Biochemist: The target is a two-component system response regulator from unclassified Deltaproteobacteria, possibly just one domain of it, and the binder is a nanobody.

Target sequence: MSKIIIYDADRIIRMLYEMELSELGYDVICSEDVSRCLEMITEAEPDVVVIDRKIGTIDGIDWFSIIRKHFPSLPLILAAAYHLDGSNRQEEIVDFYASKTADLADLKAKISEALNLRR

Starting nanobody: QVQLVESGGGLVQPGGSLRLSCVDSRSILSLYLTNWYRQAPGKERELVAALSRTGRTYYADSVKGRFTISRDNAKNTVYLQMRDLKPEDTAVYYCNLYDVEFREPGPWGQGTQVTVSS

This is the structural model for those sequences.
């Protein structure tokens, strides 16, 4: 069972992620606290990490870079409403960008692609 | 503007059943994450059930196994079927549409009162 950690500050969005992704057979862990991500990732050993752009850069800290440094092979997905054209550092660090849609179609596709990277 | 009308509440004895309805006059229920909340006197409003655009559901632990959320797109209605009602289920029940893209709830309706007493 593939394990996914998702960081997002919105409680209803975390609930939606759990609803939609667990039905696909994923083991989903959602959290609003990205500051503990290194401990959480080490303990859970997820196959994919998804990070909302706002929480991933909270308080001026680039958590995408921190995670990439400590877990170089771990697939990372940046979730946001919009691309920030191709010179954005966080979009360059991650393996995939996922747009936010109500049915989560793009996120689901990018998770499937990220899991294929683990092969 | 979206205007949701909750109905189906009433007085029921413990162990009874009720079906709440949430009707959206603008026919956009299927585009949103639809949530049922309840608020008992002196308590905060709490989420009890949710239905996603793709038909996935959530239930609070206090109602799991007793409540069922569903949608009838032809009638533009979301239902909350409540079974095995208990006095602690007494509350005003509200439905609300959540905009996933903009991360905000829609306007609140007046709600429908559910009272469970012998």
């Amino acid at each position: 069972m593939s394990k996914i950690i998702i960081y997002d500050a919105d409680r209803i969005i975390r609930m939606l992620y759990e609803m939609e992704l667990s039905e696909l057979g994923y083991d989903v862990i959602c959290s609003e606290d990205v500051s503990r991500c290194l401990e959480m990732i080490t303990e859970a050993e997820p196959d994919v990490v998804v990070i909302d752009r706002k929480i991933g850069t909270i308080d001026g800290i680039d958590w995408f870079s921190i995670i990439r440094k400590h877990f170089p092979s771990l697939p990372l997905i940046l979730a946001a409403a919009y691309h920030l054209d191709g010179s954005n550092r966080q979009e360059e660090i991650v393996d995939f960008y996922a747009s936010k849609t109500a049915d989560l179609a793009d996120l689901k596709a990018k998770i499937s692609e990220a899991l294929n990277l683990r092969r | 503007q979206v205007q949701l009308v909750e109905s189906g509440g009433g007085l029921v004895q413990p162990g009874g059943s009720l079906r709440l309805s949430c009707v959206d006059s603008r026919s956009i229920l299927s585009l949103y994450l639809t949530n049922w909340y309840r608020q008992a006197p002196g308590k905060e409003r709490e989420l009890v059930a949710a239905l996603s655009r793709t038909g996935r559901t959530y239930y609070a632990d206090s109602v799991k196994g007793r409540f069922t959320i569903s949608r009838d797109n032809a009638k533009n209605t979301v239902y909350l079927q409540m079974r095995d009602l208990k006095p602690e289920d007494t509350a005003v029940y509200y439905c609300n549409l959540y905009d996933v893209e903009f991360r905000e709830p829609g306007p609140w309706g007046q709600g429908t009162q559910v009272t469970v007493s012998s």

Numbering sequentially along each chain, without an antibody scheme, where is the site?

Structural biologist: It combines a hydrophobic helical patch, target I12, I13, M15, L16 and M19, with acidic D10, E20 and E23 and the target's K100 to D103 loop. Every structure and outcome here is computed, with no binding measurements involved.

Biochemist: Does the first design, S52->M with Y98->R, bind more tightly or more loosely than the starting nanobody?

Structural biologist: Far more loosely, by prediction. Originally, S52 in CDR2 hydrogen-bonds to target E20, while Y98 in CDR3 hydrogen-bonds to target D10 and rests against I12 and I13. The variant has no reliable placement, so neither substitution can be singled out. The starting nanobody remains the current lead.

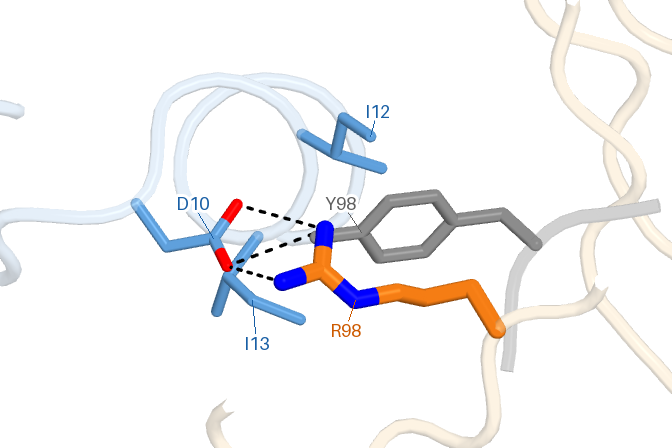
Y98->R near target D10, I12 and I13, with the old side chain gray, the new one orange and target residues blue. Each close-up shows one of several predicted models, with close polar atoms joined by dashes; the discussion ignores those that don't recur across predictions.

Biochemist: Up, down or flat: binding after Y98->M with E101->D?

Structural biologist: Sharply down in the prediction, with no trustworthy pose. Binder E101 only grazes target K100, so I suspect the loss of tyrosine's ring, although the pairing leaves that unproven.

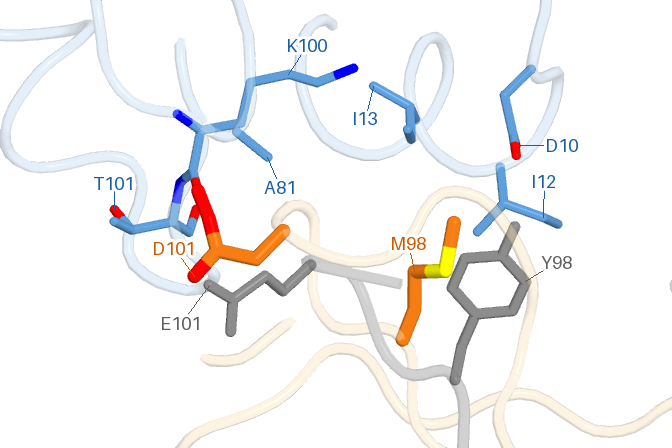
Y98->M and E101->D with target D10, I12, I13 and K100.

Biochemist: True or false: A50->Y favors binding.

Structural biologist: False; it is predicted to disfavor binding strongly. This CDR2 alanine lies against target M15 and M19. With tyrosine, no dependable complex emerges, probably because the ring cannot fit where a methyl group sits.

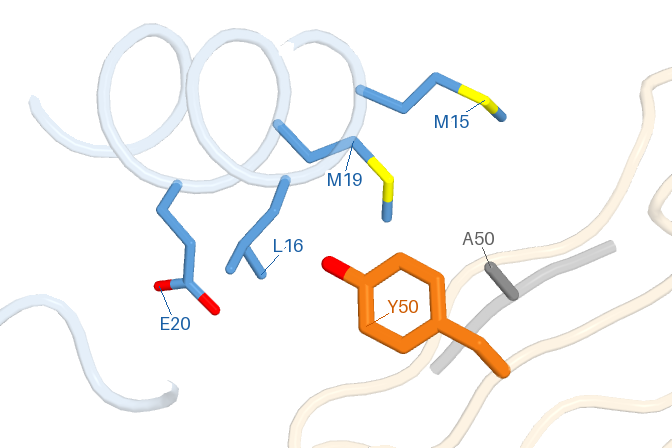
A50->Y beside target M15, L16, M19 and E20.

Biochemist: If L51->I is the only difference, does binding stay the same?

Structural biologist: Yes, predicted binding is about the same. Neither side chain at this CDR2 position makes lasting contact with the target. The current lead keeps its leucine.

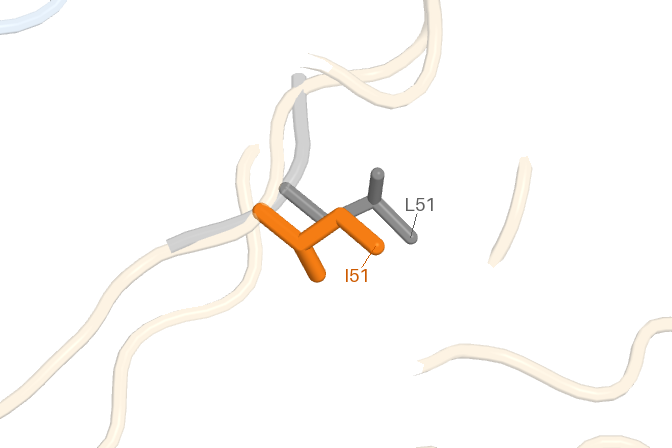
L51->I, with no target residue close enough to draw.

Biochemist: Better, worse or tie for R56->F with V100->M?

Structural biologist: Much worse, as modelled. R56 in CDR2 lies along target M19, E20 and E23, and V100 in CDR3 nestles among target I13, L16 and A102. Removing a positive charge near acids could hurt, as could crowding valine's niche, but the new pose is too uncertain to tell.

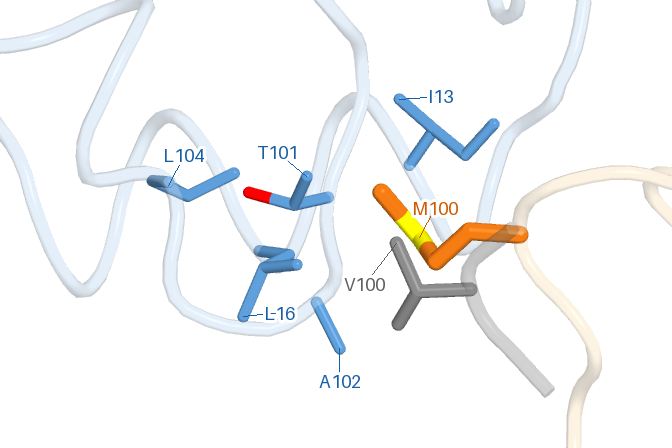
V100->M among target I13, L16, T101 and A102.

Biochemist: Does combining N35->I, T54->S and Y58->R tighten or loosen binding?

Structural biologist: It tightens predicted binding, making this design the current lead. In CDR1, N35 only brushes target I12 and M15, whereas isoleucine sits against I12, plausibly a better hydrophobic match. In CDR2, S54 keeps threonine's hydrogen bond to target E20 with less packing, and R58 covers target M15 and M19 as tyrosine does. The three substitutions share the credit.

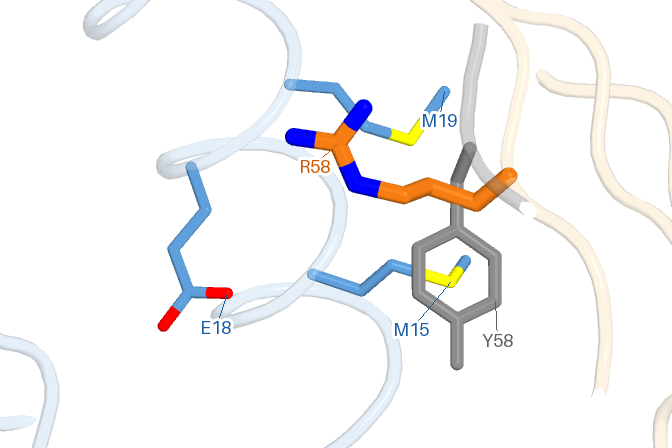
Y58->R beside target M15, E18 and M19.

Biochemist: With L31->I and S52->G, is binding up, down or flat?

Structural biologist: Computed binding is far down. Position 31 in CDR1 loses only a faint touch on target A102, while glycine gives up serine's hydrogen bond to target E20. That bond seems the likelier cost, perhaps along with added loop flexibility.

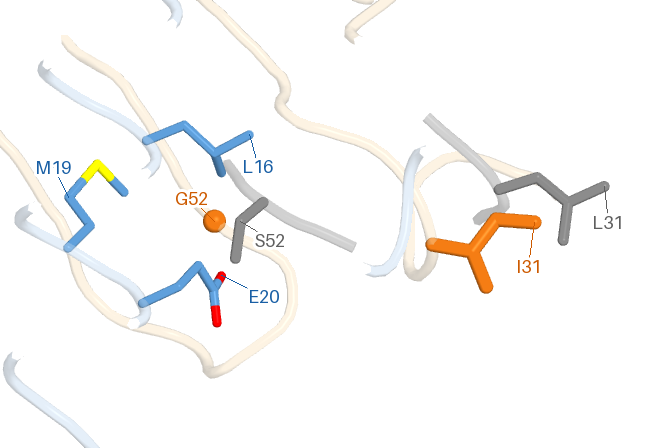
S52->G and L31->I with target L16, M19 and E20.

Biochemist: True or false: R53->D with S54->I helps binding.

Structural biologist: False; the predicted loss is large. In CDR2, R53 leans on target D103. Aspartate keeps that contact, touches target A102 and hydrogen-bonds to the D103 backbone, but puts one acid beside another, which may be repulsive. Binder I54 meanwhile replaces the hydrogen bond to target E20 with simple packing.

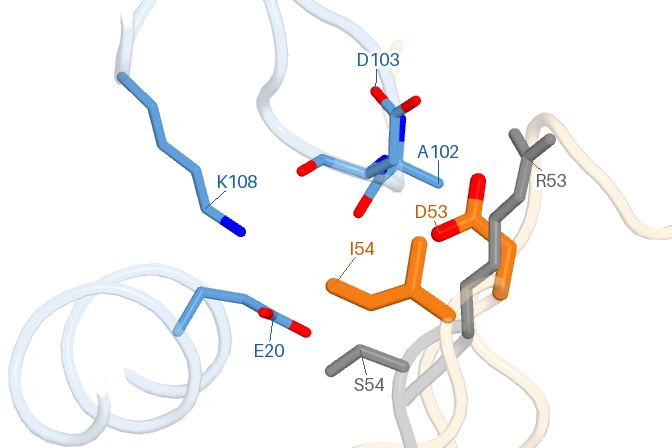
R53->D and S54->I near target E20, A102, D103 and K108.

Biochemist: Is binding unchanged by S52->P, Y98->K and R103->S together?

Structural biologist: No, it is expected to fall steeply. The substitutions remove the hydroxyls that bond to target E20 and D10, plus the CDR3 arginine that forms salt bridges with target D8 and D52. No convincing pose remains, and their effects cannot be separated here.

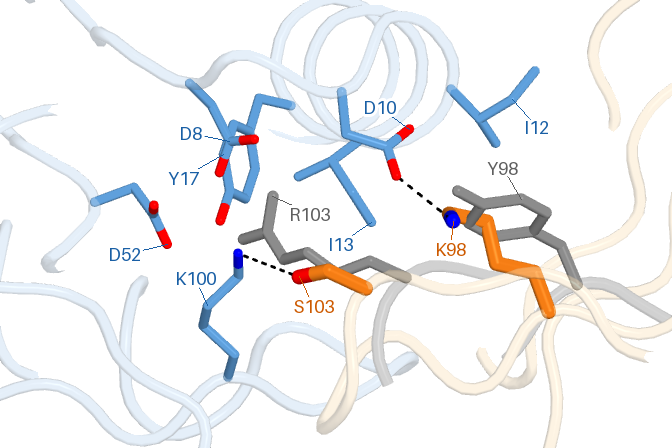
R103->S and Y98->K with target D8, D10, I12, I13, D52 and K100.

Biochemist: How do you tag R53->Q with S54->M: better, worse or tie?

Structural biologist: Better in the prediction, and both carry forward into the current lead. Binder Q53 trades arginine's contact with target D103 for a hydrogen bond to the backbone of target A102. Binder M54 gives up the hydrogen bond to target E20 and lies against E20 and D103, so that bond appears dispensable. Neutral, flexible side chains may suit this acidic edge better than aspartate and branched isoleucine.

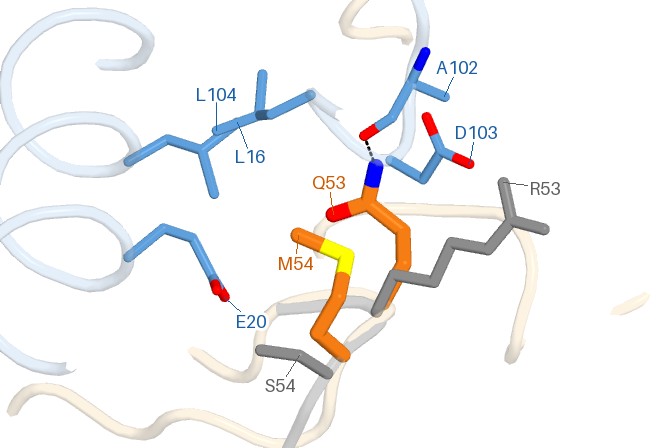
R53->Q and S54->M near target L16, E20, A102 and D103.

Biochemist: Is binding tighter or looser with Y98->F?

Structural biologist: Neither; modelled binding is about equal. Phenylalanine loses the hydrogen bond to target D10 but still covers target I12 and I13, suggesting that the ring matters more than its hydroxyl. The current lead retains tyrosine.

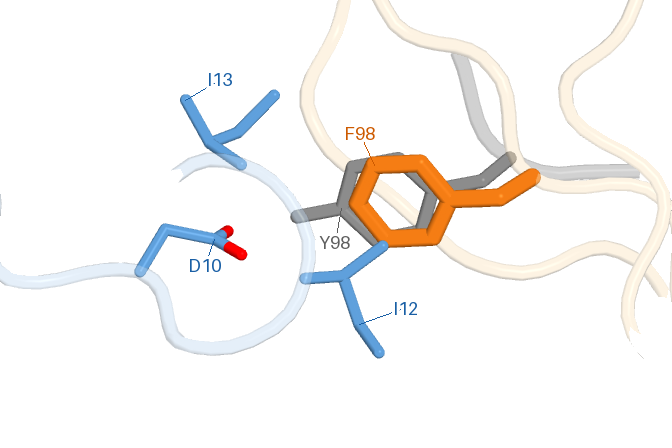
Y98->F beside target D10, I12 and I13.

Biochemist: Up, down or flat for L33->Y, S52->R and Y98->F?

Structural biologist: Far down, by prediction, with no well-defined complex. L33 in CDR1 rests on target L16, and binder S52 bonds to target E20. Since Y98->F alone is tolerated, extra bulk at binder position 33, 52 or both is the likely trouble.

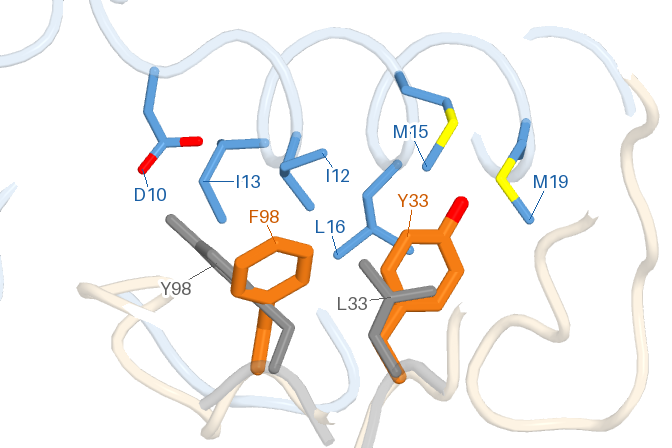
L33->Y and Y98->F laid onto the earlier design's pose, with target D10, I12, I13, M15, L16 and M19.

Biochemist: True or false: Y98->H with R103->L strengthens binding.

Structural biologist: False; computed binding weakens greatly. Histidine keeps contact with target I12 but loses I13 and the bond to D10. Leucine touches only target I13, without arginine's links to target D8, Y17, D52 and K100. A smaller, more polar ring may cover the patch poorly, though either substitution could contribute.

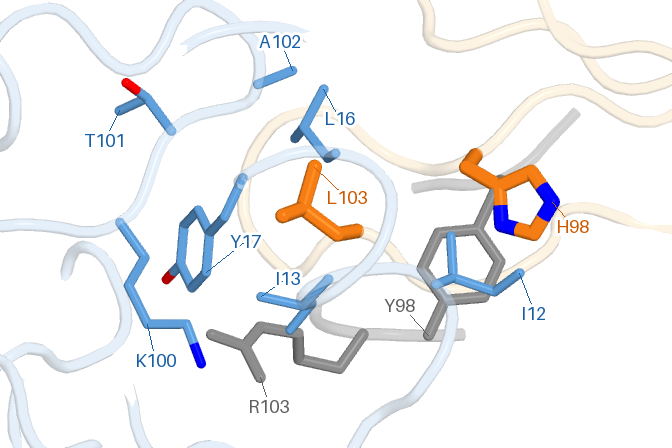
R103->L and Y98->H with target I12, I13, Y17 and K100.

Biochemist: Does binding hold steady with I35->V, A50->V and E101->D?

Structural biologist: No, a large decrease is predicted. Binder V35 scarcely reaches target I12, while binder V50 touches target M19 as well as M15. Binder D101 swaps packing against target T101 and A102 for a hydrogen bond to the A102 backbone. These mixed changes do not clearly explain so large a drop.

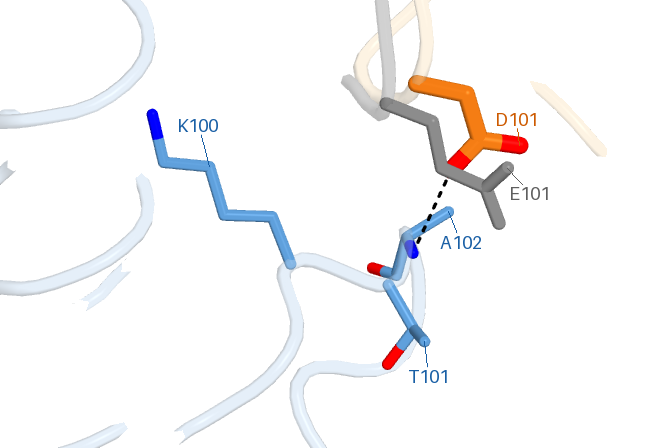
E101->D beside target K100, T101 and A102.

Biochemist: Better, worse or tie for R103->S alone?

Structural biologist: Better, as computed, and it becomes the current lead. Arginine forms salt bridges with target D8 and D52 but sits close to positively charged target K100. Serine instead hydrogen-bonds to that lysine and touches target D10. Relieving repulsion may outweigh the lost bridges. This also points to S52->P, Y98->K or both as the problem in the earlier design containing this serine.

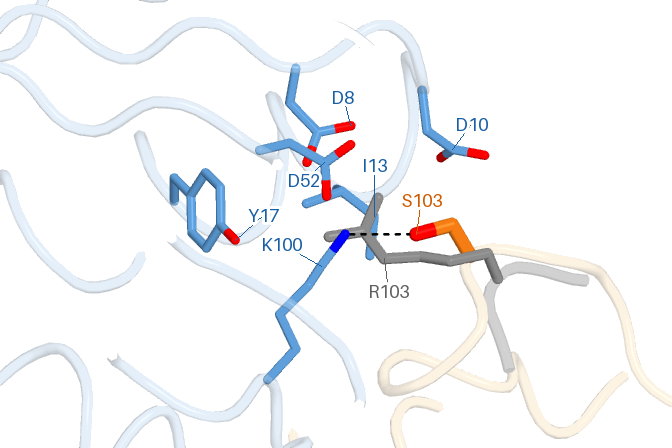
R103->S among target D8, D10, I13, Y17, D52 and K100.

Biochemist: Does L31->Y with Y98->E bind more tightly or more loosely than the current lead?

Structural biologist: Much more loosely in the prediction, and its placement is unreliable. Binder L31 hardly meets target A102, so suspicion falls mainly on glutamate, which removes the ring from target I12 and I13 and would bring negative charge near target D10.

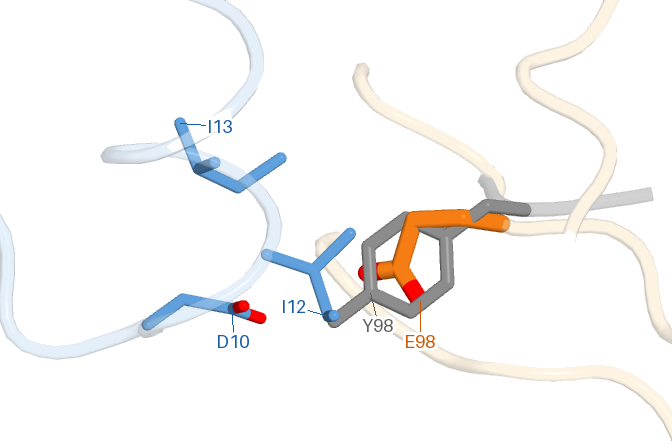
Y98->E near target D10, I12 and I13.

Biochemist: Which design is best overall?

Structural biologist: The one carrying N35->I, R53->Q, T54->M, Y58->R and R103->S relative to the start. Its predicted binding is far better, and its interface is modelled with confidence.

Final sequence: QVQLVESGGGLVQPGGSLRLSCVDSRSILSLYLTIWYRQAPGKERELVAALSQMGRTRYADSVKGRFTISRDNAKNTVYLQMRDLKPEDTAVYYCNLYDVEFSEPGPWGQGTQVTVSS

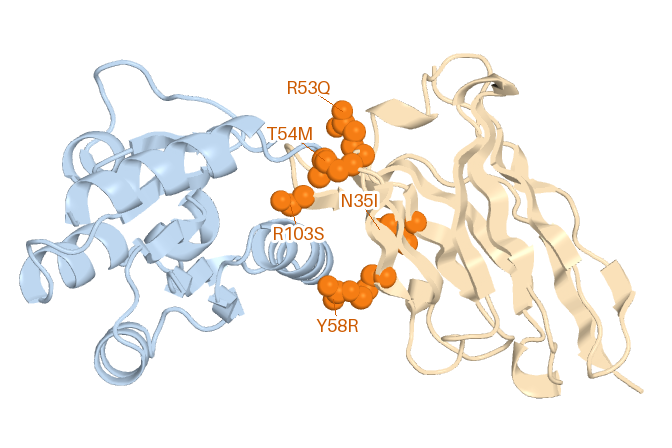
The whole final complex, with the target pale blue, the binder pale orange and side chains that differ from the start as orange spheres.

Biochemist: What does this target want from a binder?

Structural biologist: The predictions favor closely fitted hydrophobic cover for its helical patch. That means tyrosine or phenylalanine at binder position 98 over target I12 and I13, supported by binder L33, I35 and V100. Binder A50, framework L47 and R58 cover target M15.

Around the patch, they favor a small hydrogen-bond donor, binder S52, at target E20, and binder R56, which forms a salt bridge with that glutamate in the final design. Neutral binder Q53 and M54 lie along the acidic edge, and small, polar binder S103 faces target K100. Among the gains, only R103->S is isolated; the others have support as groups.

They disfavor a bulky ring at binder position 50 and arginine beside target K100. Less directly, they argue against enlarging binder L33, replacing S52, losing the six-membered ring at 98, or placing acids next to target D10 or D103.